# An antibody Fv against a Xenorhabdus cupin

The surface this antibody covers on the Xenorhabdus cupin is made mostly of β-strands and the short loops joining them. It mixes aromatic and aliphatic side chains with polar and acidic ones. All structures and outcomes described here were computed, and none was measured by experiment.

Target sequence: MNRCPFHNHHSADELFFILEGNGTYRFGSNELSIEKGDVVSAPAGGQETAHQIINTGSVPLRYLAISTNVSADVIEYPDSGKFQSVLKQQDGK

Starting Fv: VH: EVKLVESGGGLVKPGGSLKLSCTASGITVSGNKMSWVRQIPEKRLEWVASILVTGSIHYPDSVKGRFTISRDNVRNILYLQMSSLRSEDTALYYCARLQRKDYWGQGTLVTVSS VL: DIVMTQAAFSNPVTLGTSASISCRSTKSLYDGRGLIIIYWYLQKPGQSPQLLIYQASIQLSGVPDRFSSSGSGTDFTLRISRVEAEDVGVYYCAQEVQSLLTFGGGTKLEIK

Backbone model:
């Protein structure tokens, strides 16, 4: 069962390589089917770039997630309306 | 292996209502983006409704406010409730899963005529 | 609203030669860096439509390699090399920006 919520990054780009299984890639207001060998992406931006990988198949969905390394980001969760700030600075900000 | 079977079509007068059903096997209506597409006699394909895995629903302006898509996840049935029907709604109505591997039913005919 | 436009008939082709079917959208199907979803369907006589191309570059399993799609922005082409008798039918392009699916009017492939 997929546990990652529907979200977008205001700074980081993300890329997903589907390794096993099949499912649904939710992107913006649309949904696409995905399967082994597919590559899907989510560029940085507002809610129009929000995405979620959902296991709608009968076997485990396994994928590699890759993102750009950014020093600060704001993560938005459109389903709940929540925001999360992330800062990678050693100063504790 | 995947089968979609539409039913509920027929002749109806303008302004009338009709509810179409699509019985699915081999896939679940809850686990797939499900759509209704109609084919106007002779040529045109027109999408009229989708219900997404998340439950989000989309319609084109031509049917918004008149058509309602819904699903029964327990019985694995997709529905299209049509109201305020017009002559231009006359078409063969397909139940479809329009994804990477598409599946279509054979269609159910709706005729709106005086 | 995005309108997809196709000619109603292709130029007639001889079996074994190439055919091209054009489709034009009223707006760019690019949404910046997101996925652009364009579809090509074939409807053979008496049958339901069937999907040939999912997105510009993905060819579905069981679809002959002689079908290919190309295009950019607003102009898209389905190319059929070595046309066979089984390729007869009506070809539809479609787009699904923001979950609003629209089909072209269809292009009938004629063989001479």
């Amino acid at each position: 069962m997929n546990r990652c919520p529907f979200h977008n990054h205001h700074s980081a780009d993300e890329l997903f390589f589907i390794l096993e299984g099949n499912g649904t890639y939710r992107f913006g207001s649309n949904e696409l089917s995905i399967e082994k060998g597919d590559v899907v992406s989510a560029p940085a931006g507002g809610q129009e770039t929000a995405h979620q990988i959902i296991n709608t198949g009968s076997v485990p969905l396994r994928y590699l997630a890759i993102s750009t390394n950014v020093s600060a980001d704001v993560i938005e969760y459109p389903d709940s309306g929540k925001f999360q700030s992330v800062l990678k600075q050693q100063d504790g900000k | 292996e995947v089968k979609l079977v539409e039913s509920g079509g027929g002749l109806v007068k303008p302004g009338g209502s009709l509810k179409l059903s699509c019985t699915a096997s081999g896939i679940t209506v809850s686990g797939n983006k499900m759509s209704w597409v109609r084919q106007i006699p002779e040529k045109r394909l027109e999408w009229v409704a989708s219900i997404l895995v998340t439950g989000s629903i989309h319609y084109p302006d031509s049917v918004k406010g008149r058509f309602t898509i819904s699903r029964d996840n327990v019985r694995n049935i997709l529905y299209l409730q049509m109201s305020s029907l017009r002559s231009e709604d006359t078409a063969l109505y397909y139940c479809a899963r329009l994804q990477r591997k598409d599946y279509w039913g054979q269609g159910t005919l709706v005729t709106v005529s005086s | 609203d995005i309108v997809m436009t196709q000619a109603a008939f292709s130029n007639p082709v001889t079996l074994g030669t190439s055919a091209s079917i054009s489709c034009r959208s009223t707006k760019s199907l690019y949404d910046g860096r997101g996925l652009i979803i364009i579809y090509w369907y074939l409807q053979k006589p008496g049958q339901s439509p069937q999907l040939l191309i999912y997105q510009a570059s993905i060819q579905l399993s069981g679809v002959p390699d002689r079908f290919s799609s190309s295009g950019s922005g607003t102009d898209f082409t389905l190319r059929i090399s070595r046309v066979e008798a089984e390729d007869v039918g009506v070809y539809y392009c479609a787009q699904e920006v923001q979950s609003l699916l629209t089909f072209g009017g269809g292009t009938k492939l004629e063989i001479k």

Residues are numbered sequentially along each chain, without an antibody numbering scheme. In the starting model, CDR-H2 lay against target Arg26, Glu31 and Thr56, while CDR-H3 reached Ser33, Glu35 and Asp38. CDR-L3 hydrogen-bonded to target Ser29 and Asn30, and CDR-L1 rested against Pro43. This Fv was the first working design.

## Design 1

Heavy Thr54Arg/Gln99Phe with light Gly34Phe/Gln55Tyr appeared detrimental to predicted binding. Heavy Thr54 had hydrogen-bonded to target Glu31 beside Arg26, and heavy Gln99 to the backbone of target Ser33; the light positions had only grazed the target. The variant could not be placed reliably. Every replacement was bulkier, so crowding was plausible, but no single substitution could be blamed.

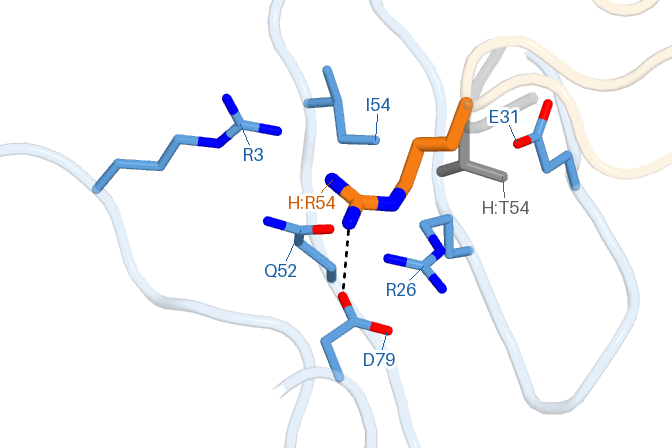
Heavy Thr54Arg near target Arg26, Glu31 and Ile54, with the old side chain gray, the new one orange and target residues blue. These views use one predicted model apiece and draw its polar contacts as dashes; some don't hold up in repeat predictions, and the text doesn't count them.

## Design 2

When heavy Gln99Glu was introduced, the modelled complex was about as tight as before. This CDR-H3 residue kept its hydrogen bond to the backbone of target Ser33 and added one to the serine itself. Elsewhere, heavy Lys33 lost its bond to target Asn30, and heavy Val53 its packing against Glu31. Gains and losses may have cancelled, and Gln99 stayed.

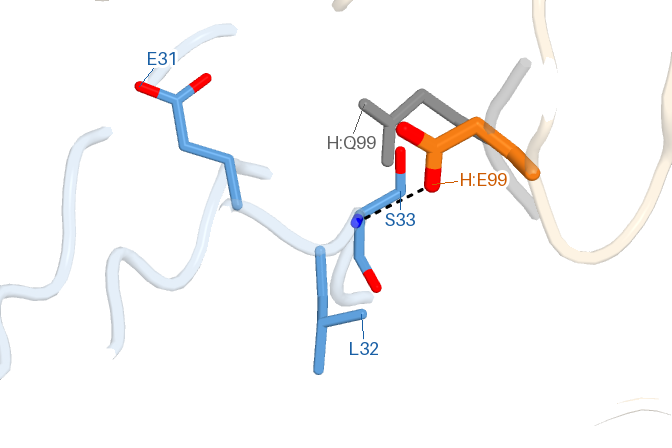
Heavy Gln99Glu with target Glu31, Leu32 and Ser33.

## Design 3

Heavy Thr54Val left the Fv a far stronger predicted binder. Valine, which has a methyl in place of threonine's hydroxyl, gave up the side-chain hydrogen bond to target Glu31 but kept the backbone bond and the packing against Arg26. Heavy Leu52 now reached target Asn30, heavy Gln99 met Leu32, and heavy His58 bonded to the Ser29 backbone.

A hydroxyl is costly to strip of water, and I suspect a nonpolar group sat more comfortably along the arginine's aliphatic stem. This became the working design.

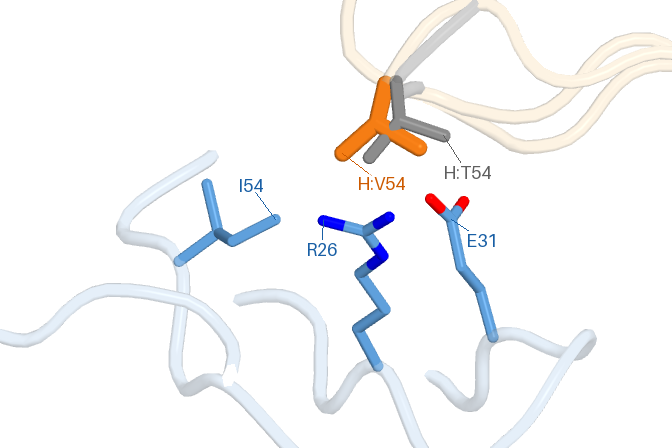
Heavy Thr54Val with target Arg26, Glu31 and Ile54.

## Design 4

Incorporating heavy Gly31Asn/Leu52Ser and light Arg33Tyr/Glu96Met was predicted to reduce affinity sharply. Heavy Leu52 had lain across target Asn30 and Glu31, and light Arg33 against Phe27, Ser41 and Pro43. The other positions had made only marginal contact, which pointed toward these two as suspects. With no dependable model of the complex, that remained a guess, and the set was dropped.

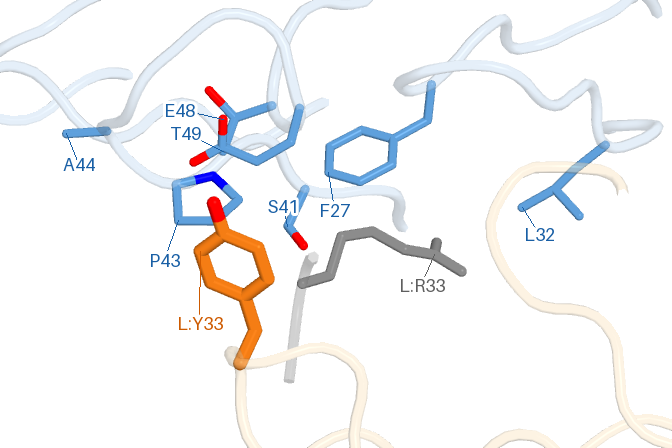
Light Arg33Tyr, laid onto the earlier design's pose, near target Phe27, Ser41 and Pro43.

## Design 5

Heavy Arg100Lys with light Glu96Asp was computed to be affinity-enhancing. In CDR-H3, lysine kept the salt bridge to target Asp38 but gave up the one to Glu35. In CDR-L3, the shorter aspartate made a backbone hydrogen bond to target Asn30, which the glutamate had merely brushed. Heavy His58 lost its bond to target Ser29, and light Ser99 its packing against Asn30.

These contacts did not clearly explain the gain. Both substitutions preserved charge, and both entered the working design.

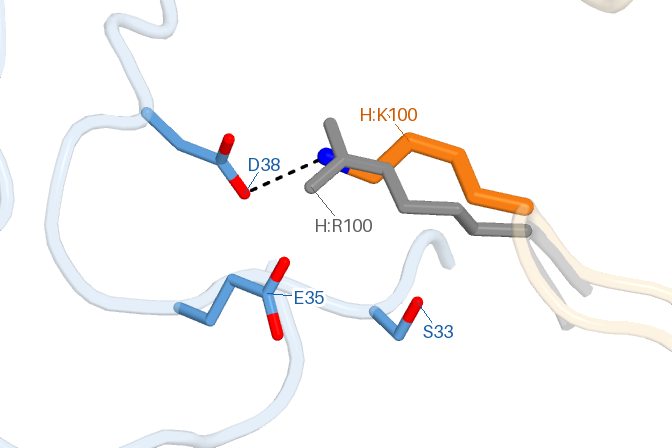
Heavy Arg100Lys with target Ser33, Glu35 and Asp38.

## Design 6

Against the working design, light Arg33Glu was the weaker predicted binder. The CDR-L1 arginine had lain against target Phe27 and Ser41, whereas glutamate reached only Pro43. A shorter, negative side chain probably covered this patch less well, and nearby target Asp13 may have disfavored it too. Arg33 was retained.

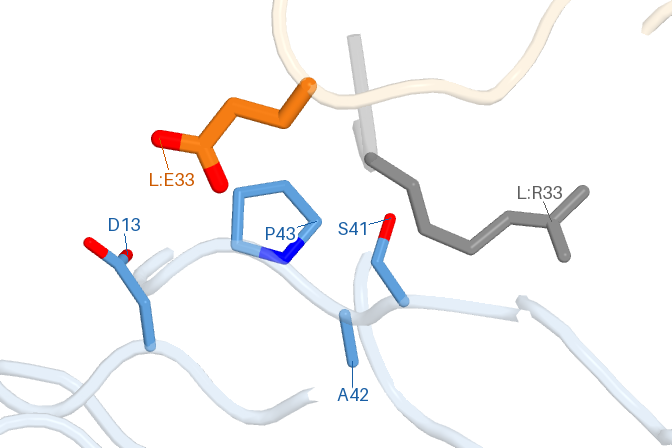
Light Arg33Glu near target Asp13, Ser41 and Pro43, with the old binder laid onto the new pose.

## Design 7

Light Gln98Asp/Ser99Ala appeared inconsequential for predicted binding. Position 98 bonded to target Ser29 through its backbone, which aspartate could do equally well. Alanine traded the serine's hydrogen bonds to target Ser29 and Asn30 for simple packing against Asn30, while heavy His58 regained its bond to Ser29. This part of CDR-L3 seemed tolerant, and the working design stood.

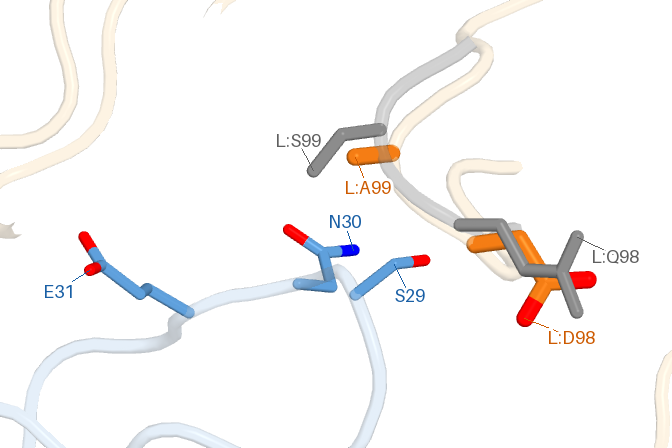
Light Gln98Asp/Ser99Ala with target Ser29, Asn30 and Glu31.

## Design 8

When heavy Gly31Ser/His58Tyr/Arg97Leu and light Gly34Thr were introduced, the complex was predicted to be tighter. Heavy Ser31 in CDR-H1 settled against target Thr56, which glycine had only skimmed. The others did little directly: heavy Tyr58 grazed target Ser29, light Thr34 grazed Glu48, and heavy Leu97 made no lasting contact.

The pose shifted, however. Light Arg33 left target Phe27 and Ser41 to hydrogen-bond with the Ala44 backbone, light Leu35 came against Phe27 and Asn30, and light Asp96 lost its backbone bond to Asn30. The benefit may have come from this reseating, and all four substitutions were carried forward together.

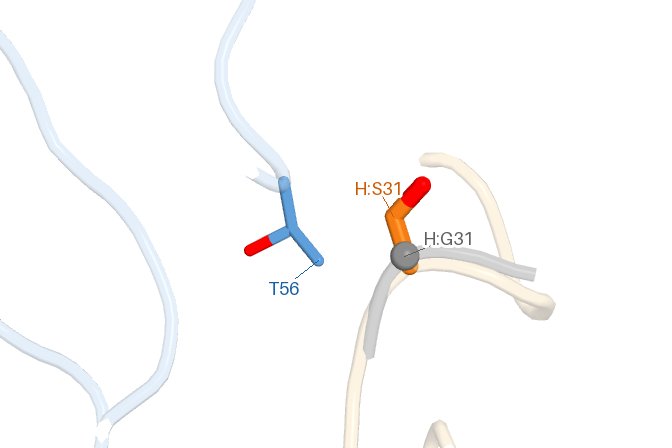
Heavy Gly31Ser with target Thr56.

## Design 9

Heavy Leu52Arg with light Arg33Tyr left the Fv a much weaker predicted binder, and no trustworthy pose emerged. The pair replaced the leucine covering target Asn30 and Glu31 and the arginine reaching Ala44 and Thr49. The same positions had changed in design 4, again together, so their effects could not be separated. Neither substitution was kept.

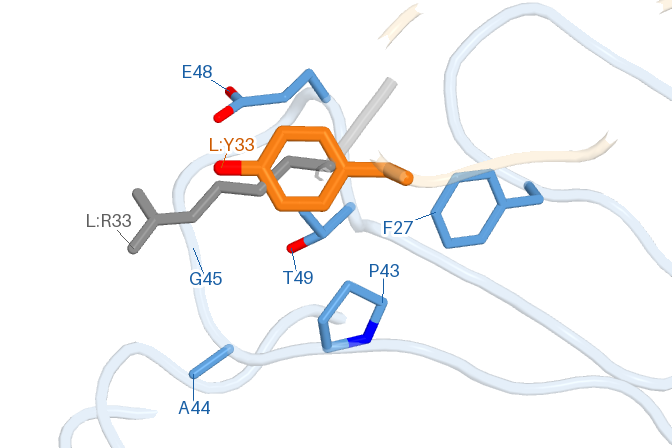
Light Arg33Tyr near target Phe27, Ala44 and Thr49.

## Design 10

Incorporating heavy Val54Ile was not expected to alter affinity appreciably. Isoleucine kept both the packing against target Arg26 and the backbone bond to Glu31. Its extra carbon found no new partner, suggesting that either β-branched hydrophobe suited the site. Valine stayed.

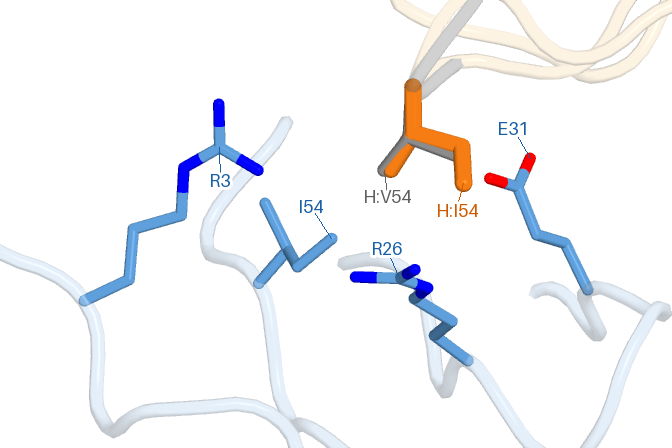
Heavy Val54Ile with target Arg26, Glu31 and Ile54.

## Design 11

Light Thr34Ser was computed to be affinity-lowering. Threonine had only brushed target Glu48, and serine made no persistent contact. The larger losses lay elsewhere in the light chain, where Leu35, Ala56 and Ile58 came away from target Asn30, Leu32 and Tyr25, respectively. A restored salt bridge from heavy Lys100 to target Glu35 did not compensate. The threonine, which was retained, may have helped shape CDR-L1 for its neighbors.

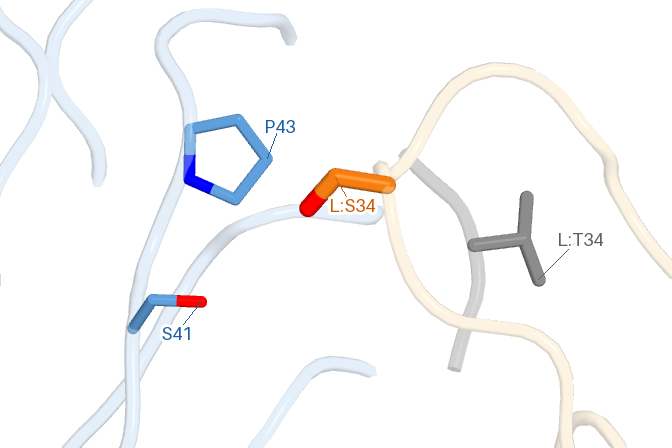
Light Thr34Ser near target Ser41 and Pro43, with the old binder laid onto the new pose.

## Design 12

Relative to the working design, light Ile58Met was predicted to bind about equally well. This CDR-L2 isoleucine nestled among target Tyr25, Phe27 and Leu32 while its backbone paired with Ser41. Methionine kept Phe27 and the main-chain pairing, exchanging Tyr25 and Leu32 for Pro43, and heavy Lys100 again reached target Glu35. The patch seemed to accept either hydrophobic shape, and isoleucine remained.

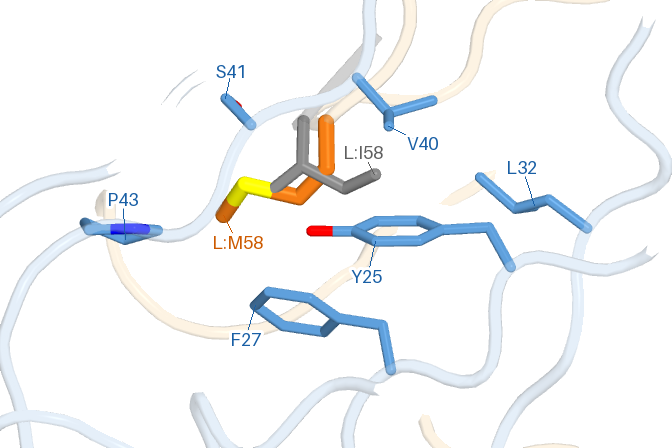
Light Ile58Met with target Tyr25, Phe27, Leu32, Ser41 and Pro43.

## Design 13

Heavy Leu52Asn/Tyr58Ser appeared highly detrimental to predicted binding, and the complex could not be modelled with confidence. Heavy Tyr58 had scarcely reached target Ser29, so losing the leucine's nonpolar cover over Asn30 and Glu31 was the likelier cause. The tyrosine could still have supported CDR-H2 indirectly. Both were left as they had been.

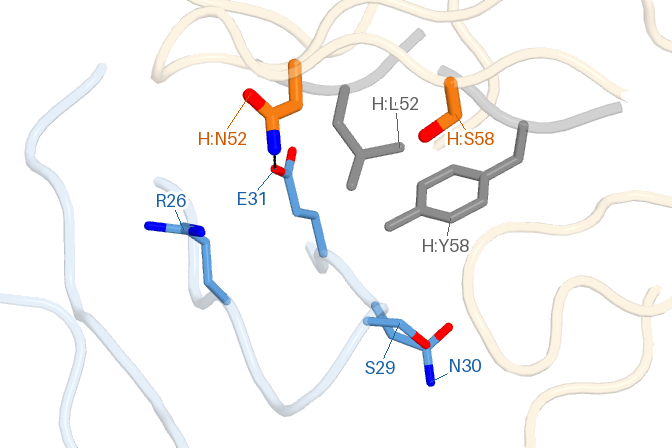
Heavy Leu52Asn/Tyr58Ser near target Ser29, Asn30 and Glu31.

## Design 14

When heavy Val53Ala and light Gln98Thr were introduced, the modelled complex was much weaker. Alanine kept the backbone bond to target Glu31 but lost valine's packing against Glu31 and Thr56. Threonine held target Ser29 only through its own backbone, where glutamine had also used its side chain. Light Ala56 lost contact with target Leu32 as well.

Position 98 had tolerated aspartate in design 7, so I would suspect the lost valine, although that comparison preceded the pose shift. The pair was discarded.

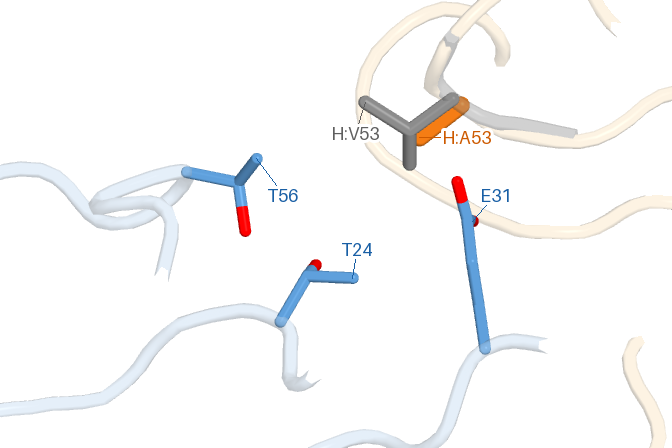
Heavy Val53Ala with target Thr24, Glu31 and Thr56.

## Design 15

Light Gly32Tyr left the Fv a weaker predicted binder. Glycine had sat just within reach of target Pro43, yet the large ring found no stable partner. The pose shifted, drawing light Leu35 off target Phe27 and Asn30, and light Ile37 off Leu32. New backbone bonds from CDR-L3 did not make up for this. CDR-L1 may have needed glycine's conformational freedom here, and glycine was kept.

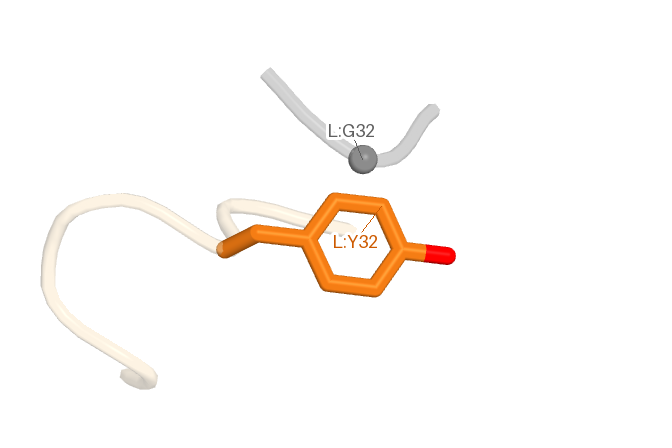
Light Gly32Tyr, with the old binder laid onto the new pose and no target residue close enough to draw.

## Design 16

Incorporating heavy Leu52Tyr/Val54Ala was predicted to reduce affinity greatly. Locally little seemed amiss: tyrosine covered target Asn30 and Glu31 and added a hydrogen bond to Asn30, while alanine still met Arg26 and bonded to Glu31. Further away, heavy Gln99 lost its packing against target Ser33, light Arg33 its bond to Ala44, and light Leu35 its contact with Asn30. Reshaping CDR-H2 may have unsettled the wider fit, and neither substitution was adopted.

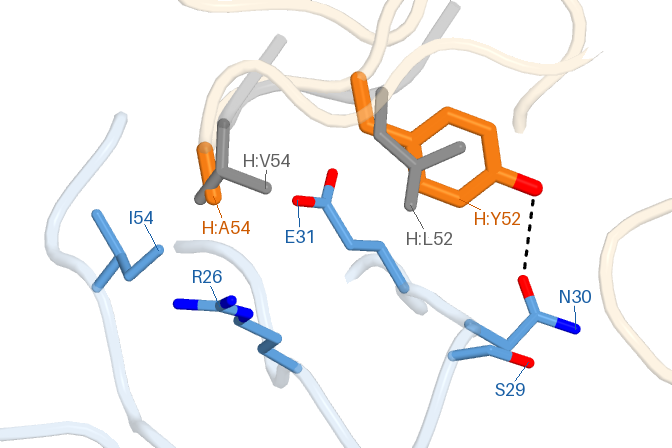
Heavy Leu52Tyr/Val54Ala with target Arg26, Asn30 and Glu31.

## The final design

Design 8 was the best overall, with a confidently modelled interface and far stronger predicted binding than the starting Fv. It carried heavy Gly31Ser/Thr54Val/His58Tyr/Arg97Leu/Arg100Lys and light Gly34Thr/Glu96Asp.

Final sequence: VH: EVKLVESGGGLVKPGGSLKLSCTASGITVSSNKMSWVRQIPEKRLEWVASILVVGSIYYPDSVKGRFTISRDNVRNILYLQMSSLRSEDTALYYCALLQKKDYWGQGTLVTVSS VL: DIVMTQAAFSNPVTLGTSASISCRSTKSLYDGRTLIIIYWYLQKPGQSPQLLIYQASIQLSGVPDRFSSSGSGTDFTLRISRVEAEDVGVYYCAQDVQSLLTFGGGTKLEIK

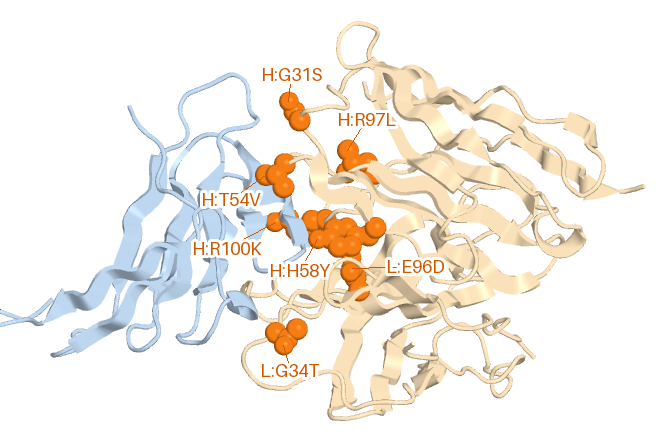
The final complex, with the target pale blue, the binder pale orange and the side chains that differ from the start as orange spheres.

## What this target wants

The predictions favored an aliphatic CDR-H2 over target Arg26, Asn30, Glu31 and Thr56: heavy Leu52, Val53, and valine or isoleucine at 54, with backbone hydrogen bonds to Glu31. Every variant that replaced Leu52 or shortened one of these valines fared much worse, though always alongside other substitutions.

On the light chain, they favored hydrophobic cover for target Tyr25, Phe27 and Leu32, supplied by Leu35, Ile37, Ala56 and Ile58, with methionine acceptable at 58. CDR-L2 also paired with the backbone of target Val39 and Ser41. CDR-L1 did best with Gly32, Arg33 and Thr34; tyrosine at 32, glutamate at 33 and serine at 34 each weakened predicted binding.

Polar contacts completed the modelled interface. Heavy Lys100 and Lys101 met target Asp38 and Glu35, heavy Gln99 bonded to the strand at Ser33, and CDR-L3 engaged Ser29 and Asn30. The predictions did not reward extra hydrogen bonds or salt bridges that came at the expense of packing.